# Minibinder variants against a hemerythrin domain-containing protein

The target is a hemerythrin domain-containing protein from the Terrabacteria group.

Target sequence: MADSVVGDALEREHREIDAGLAEFRRLLGQGESRSEPLQDACRALRRHIFIEEEVLFPPLRAAGLFGPVTVMLMEHAEIWRILDELEPLVTSVGDHLVIELALASLSRVLHEHNMKEEQILYPQADQIPGVDVKREVLQLLEGGEMPTGWVCQRLAGGQ

Starting binder sequence: MRKSDEGDDERFEEAIEEFFELFAEYSGGDPDPEEFFESEMDSLDELDVDDLEEELEILKEILEI

All structures described here, and every gain, loss or neutral effect, are computed rather than measured.

## Binder helices 2 and 3

The first variant combines Glu40Tyr, Glu55Pro, Glu61Phe and Ile65Lys. In the starting binder, Glu40 grazes target Arg61 and Phe66, Glu55 rests on Leu65, Glu61 on Ile120, and Ile65 on Lys116 and Ile120. Owing to these replacements, the predicted complex weakens. No reliable pose emerges. Proline may disturb helix 3, but no single replacement can be blamed.

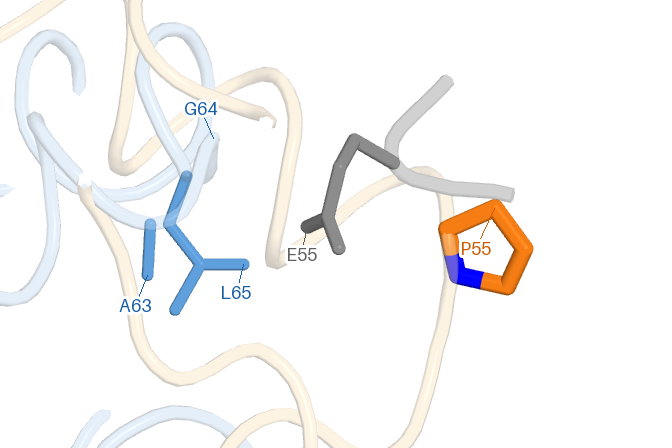
Glu55Pro overlaid on the parent pose near target Gly64 and Leu65, with the old side chain gray, the new one orange and target residues blue. These views use one predicted model apiece and draw its polar contacts as dashes; the discussion ignores those that don't recur across predictions.

Ile62Leu alters a helix 3 residue lying against target Pro68, Met72, Lys116 and Ile120. In comparison to the parent sequence, this binder shows a predicted gain in affinity. Leu62 keeps those partners and adds Val71, so branching farther from the backbone probably suits this largely nonpolar patch. The replacement is carried forward.

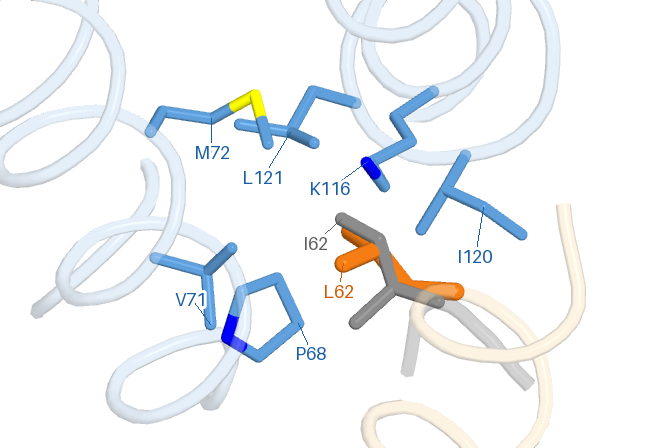
Ile62Leu among target Pro68, Val71, Met72, Lys116 and Ile120.

Phe36Trp enlarges a helix 2 ring that touches target Thr70 and Arg154. The variant is predicted to bind about as strongly as its parent. Trp36 hydrogen-bonds to Thr70 but leaves Arg154, and gains and losses may cancel. The parent sequence stays unchanged.

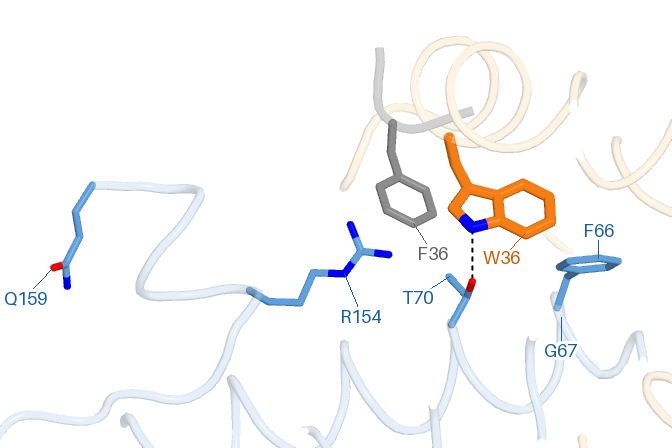
Phe36Trp near target Thr70 and Arg154.

Phe36Trp next appears with Pro33Ala and Leu59His. Binder Pro33 has no lasting target contact, and Leu59 lies on target Gly67. With these replacements, the modelled complex strengthens. Ala33 reaches target Met74, Trp36 spans Thr70, Leu73, Met74 and Arg154, and His59 stays on Gly67. Since Phe36Trp alone is neutral, at least one companion seems to matter, perhaps by letting the ring settle differently. All three join the parent sequence.

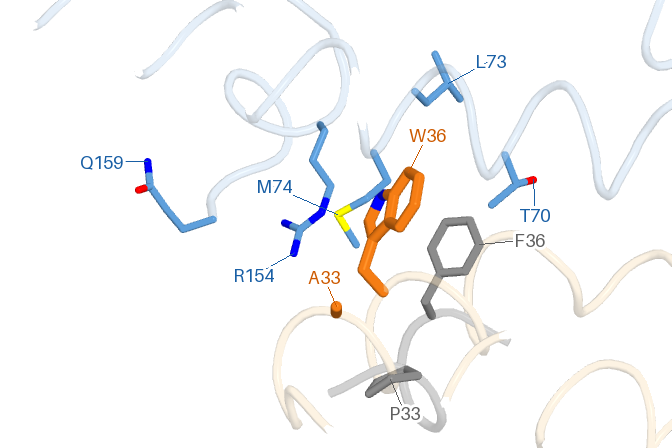
Phe36Trp and Pro33Ala near target Thr70, Leu73, Met74 and Arg154.

## Around target Phe66

Glu55Thr changes a helix 3 residue that touches target Gly64 and Phe66. Compared with the parent sequence, the binder shows a large predicted loss of affinity. Thr55 contacts Gly64 and Leu65, while binder Trp36, Phe37 and Met41 each lose a partner. Removing the carboxylate may unsettle the fit along this target loop.

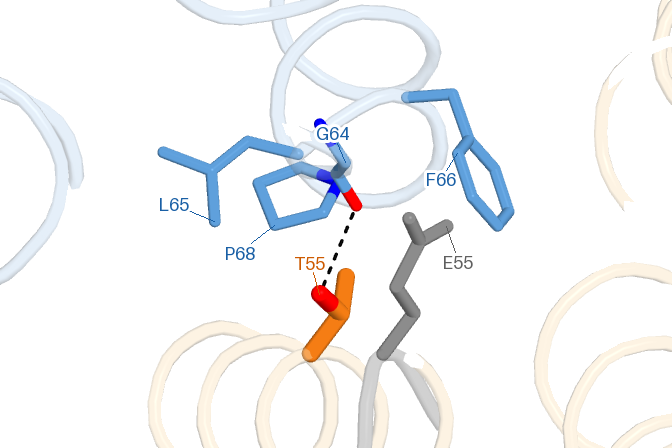
Glu55Thr beside target Gly64, Leu65 and Phe66.

Asp32Lys, Phe37Leu, Glu40Asn and Leu44Ile come together. Binder Asp32 brushes target Arg154, Phe37 and Glu40 lie on Thr70, Glu40 forms a salt bridge with Arg61, and Leu44 touches Phe66. The variant is expected to bind far less strongly. Its placement is uncertain, and losing the salt bridge is only one possible cause.

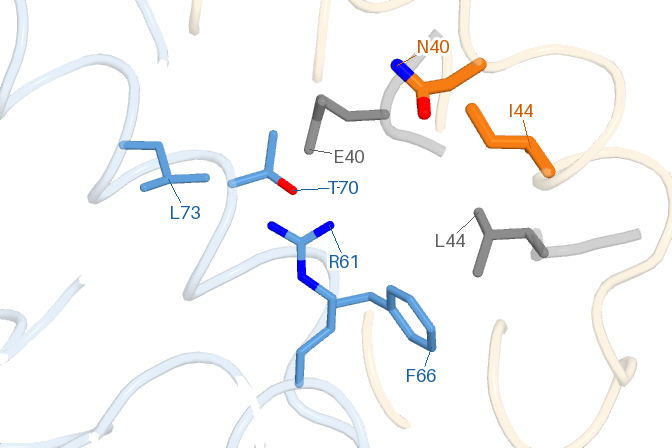
Glu40Asn and Leu44Ile overlaid on the parent pose near target Arg61, Phe66 and Thr70.

Met41Gln affects a helix 2 side chain resting on target Phe66 and Gly67. Owing to this replacement, the computed complex weakens. Gln41 makes no consistent target contact, probably because a polar amide is a poor partner for the phenyl ring.

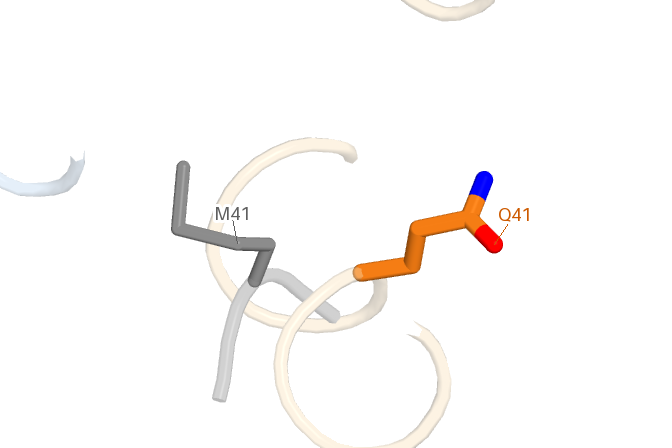
Met41Gln, with the parent binder overlaid on the new pose and no target residue close enough to draw.

## Binder helix 1 and the end of helix 3

Phe23Leu, Tyr26Asn and Glu40Ser involve binder Phe23 on target Met74, Tyr26 on Val71 and hydrogen-bonded to Glu75, and Glu40 paired with Arg61. Relative to the parent sequence, predicted affinity falls steeply. No dependable pose results. Two aromatic rings and a charge disappear at once, so their effects cannot be separated.

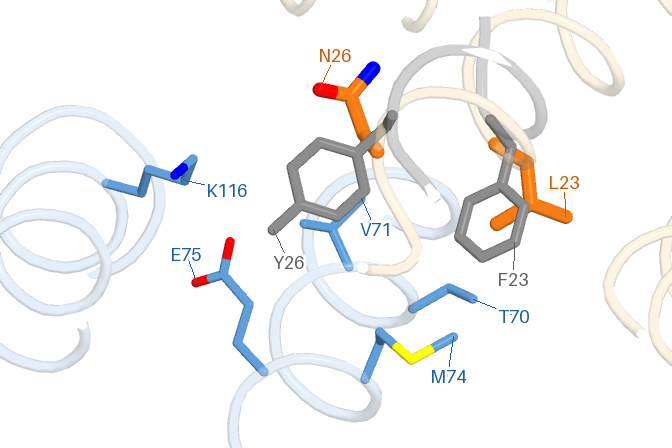
Tyr26Asn and Phe23Leu overlaid on the parent pose near target Val71, Met74 and Glu75.

Another variant carries Phe20Val, Leu62Val and Ile65Leu. Binder Phe20 makes no steady contact, Leu62 occupies the patch around target Pro68 and Met72, and terminal Ile65 meets Met115, Lys116, Gln119 and Ile120. It is predicted to bind much less strongly. The model cannot place it confidently. Valine may be too short at 62, though losing Phe20 could also loosen the binder's fold.

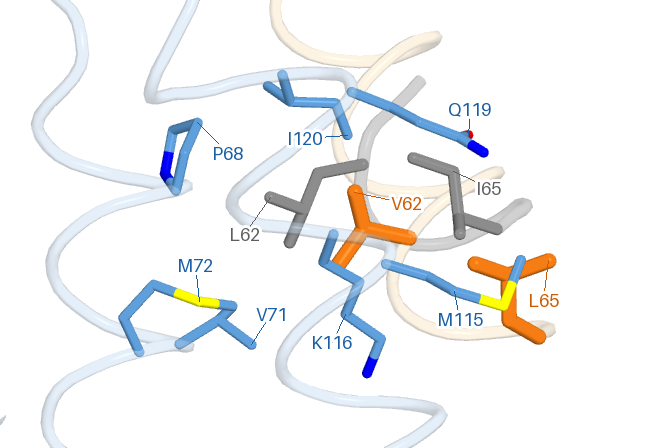
Leu62Val and Ile65Leu near target Pro68, Met72, Lys116 and Ile120.

Leu62Ala alone trims the side chain that touches target Pro68, Val71, Met72, Lys116 and Ile120. As a result, the predicted complex weakens greatly. There is no convincing pose, presumably because a methyl group cannot bridge the two target helices.

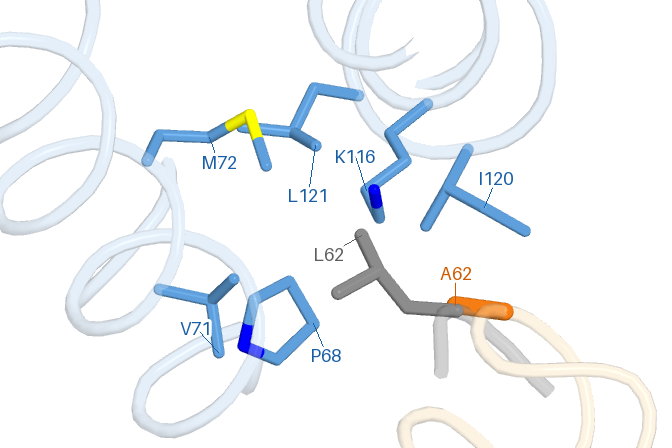
Leu62Ala overlaid on the parent pose among target Pro68, Val71, Met72 and Ile120.

## The target surface from Gly64 to Glu75

Glu55Lys reverses the binder's charge beside target Gly64 and Phe66. In comparison to the parent sequence, the binder shows a large computed loss of affinity. Its position is unresolved. Together with the threonine result, this suggests that the site prefers an acidic group.

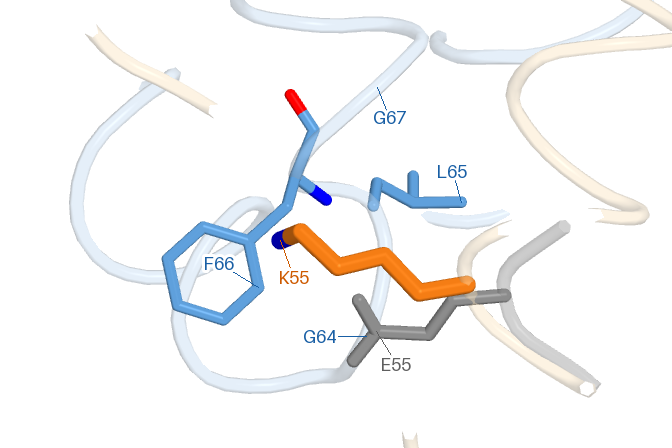
Glu55Lys overlaid on the parent pose beside target Gly64 through Gly67.

Leu44Asn changes a binder loop residue packed against target Phe66. The variant is expected to bind far more weakly. No trustworthy pose is found. As at position 41, an amide probably cannot replace nonpolar cover for the ring.

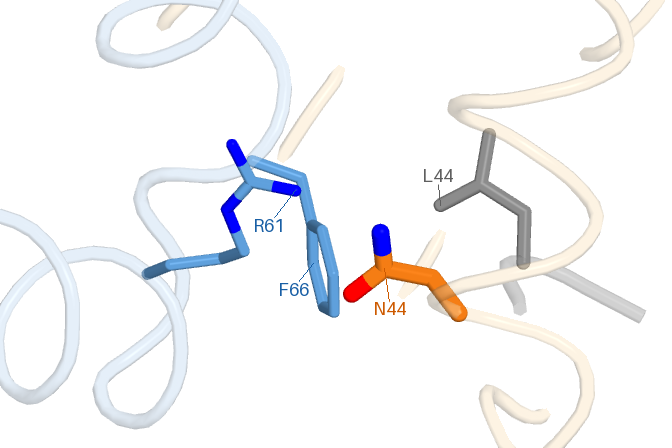
Leu44Asn overlaid on the parent pose near target Arg61 and Phe66.

Tyr26Met replaces the helix 1 residue that rests on target Val71 and hydrogen-bonds to Glu75. Owing to this replacement, the modelled complex becomes much weaker. Its arrangement is uncertain. Methionine has neither the ring nor the hydroxyl, and either could be what matters.

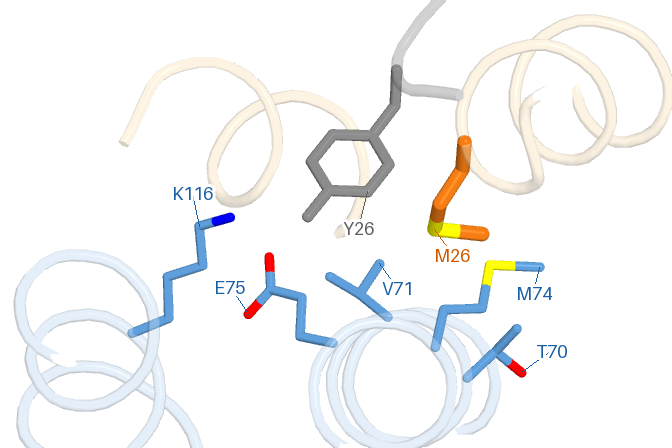
Tyr26Met near target Val71, Met74 and Glu75.

Glu55Tyr puts an aromatic ring where the binder's glutamate meets target Gly64 and Phe66. Against the parent sequence, predicted affinity drops sharply. No reliable pose forms. Threonine, lysine and tyrosine differ widely, so their shared lack of a carboxylate is the simplest explanation.

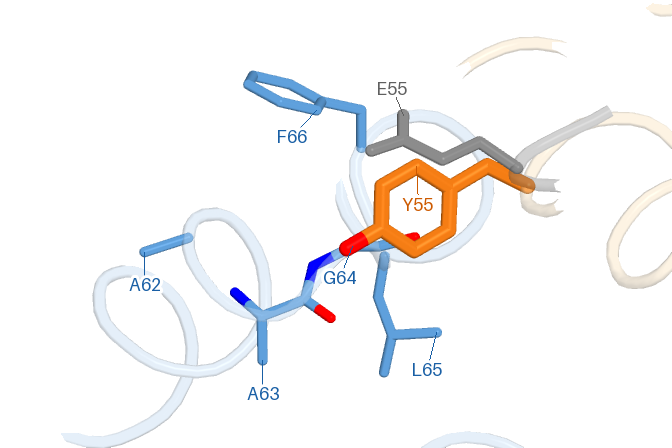
Glu55Tyr overlaid on the parent pose near target Gly64, Leu65 and Phe66.

## Contacts across the binder's helices and loop

Tyr26Ala, Glu40Gly, Met41Gln and Leu62Tyr alter the binder residues facing target Glu75, Arg61, Phe66 and Met72, respectively. The variant is predicted to bind far less strongly. It has no well-defined placement. Met41Gln is unfavorable alone, and the others plausibly add to the cost by removing polar pairings or crowding the leucine site.

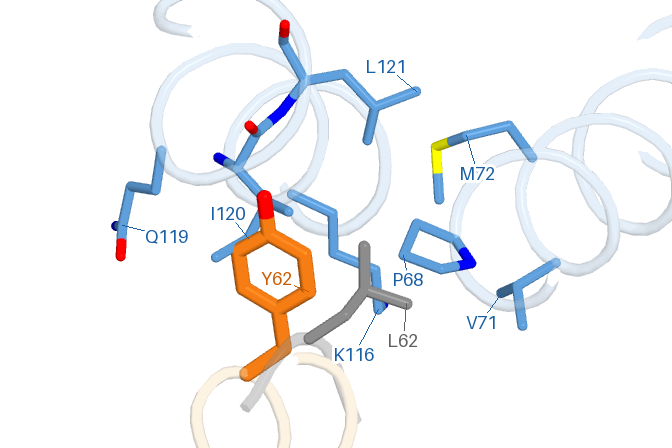
Leu62Tyr overlaid on the parent pose among target Pro68, Met72, Lys116 and Ile120.

Met41Leu returns to the binder residue on target Phe66 and Gly67. Owing to this replacement, the predicted complex strengthens. Leu41 touches only Phe66, but binder Phe37 and Glu40 now join it there. Binder Ser43 and Glu55 leave the ring, and Ser43 hydrogen-bonds to target Arg61. A compact nonpolar side chain may help helix 2 settle against Phe66. Leu41 enters the parent sequence.

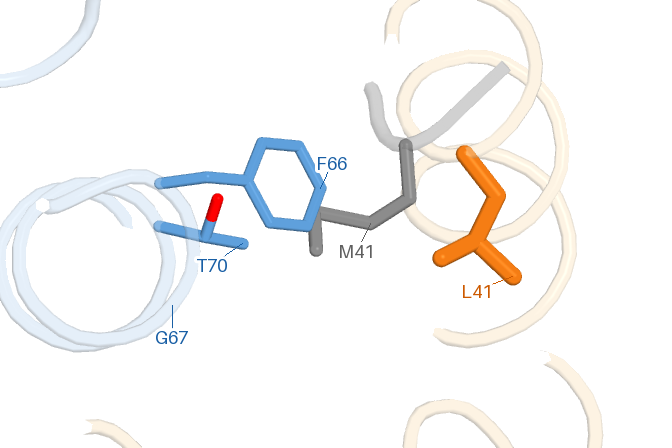
Met41Leu near target Phe66, Gly67 and Thr70.

Phe23Leu, Leu44His and Leu62Gly change the binder residues on target Met74, Phe66 and the Pro68 patch, respectively. Compared with the parent sequence, the binder shows a large predicted loss of affinity. No pose is credible. The result fits the single replacements Leu44Asn and Leu62Ala, while the effect of Phe23Leu remains unknown.

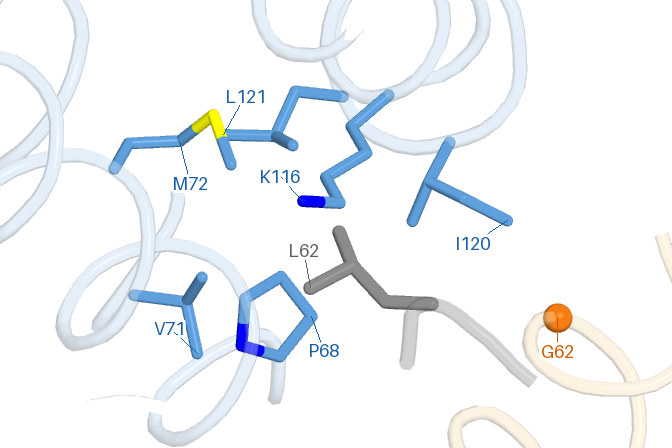
Leu62Gly overlaid on the parent pose among target Pro68, Val71, Met72 and Ile120.

Ser43Glu, Asp45Pro, Glu55Asp and Glu57Ala are made together. Binder Ser43 hydrogen-bonds to target Arg61 and Glu55 touches Gly64, while Asp45 and Glu57 have no stable contacts. The variant is predicted to bind more strongly. Asp55 hydrogen-bonds to the backbone of target Leu65, Phe66 and Gly67, and binder His59 to that of Gly67. Pro45 lies against target Arg61, Ala62 and Phe66, Glu43 makes a backbone hydrogen bond with Arg61, and Ala57 still has no steady contact. The shorter acid may cap the start of the target helix, and proline adds nonpolar surface, but neither effect is isolated. All four are kept.

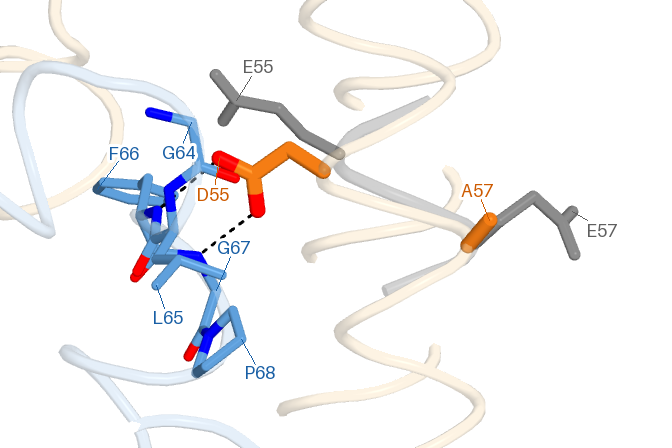
Glu55Asp and Glu57Ala with target Gly64 through Pro68.

## The interface as a whole

This last variant is the best overall, with a confidently modelled interface and far better predicted binding than the starting design. It carries Pro33Ala, Phe36Trp, Met41Leu, Ser43Glu, Asp45Pro, Glu55Asp, Glu57Ala, Leu59His and Ile62Leu.

Final binder sequence: MRKSDEGDDERFEEAIEEFFELFAEYSGGDPDAEEWFESELDELPELDVDDLEEDLAIHKELLEI

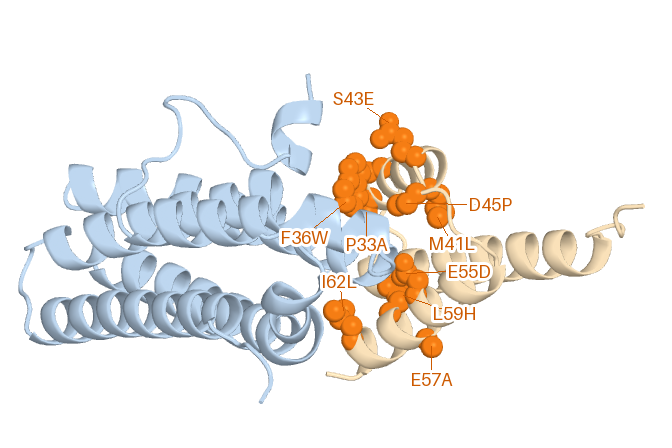
The final complex, with the target pale blue, the binder pale orange and side chains that differ from the start as orange spheres.

The predictions favor nonpolar cover for two target regions. Target Phe66 is surrounded by binder Phe19, Phe37, Leu41, Leu44 and Pro45, and prefers leucine to an amide at 41 and 44. The patch formed by target Pro68, Val71, Met72, Lys116 and Ile120 suits leucine at binder position 62, better than isoleucine and far better than alanine.

They also favor specific polar partners: an acid at binder position 55, with aspartate meeting the target backbone from Leu65 to Gly67, and tyrosine at 26 pairing with target Glu75. Binder Glu40 on target Arg61, Phe23 and Trp36 on Met74, and Ile65 near Ile120 complete the main contacts, though their individual value is less certain. The predictions argue against polar side chains at 41 and 44, shrinking Leu62, giving up Tyr26 and removing the negative charge at 55.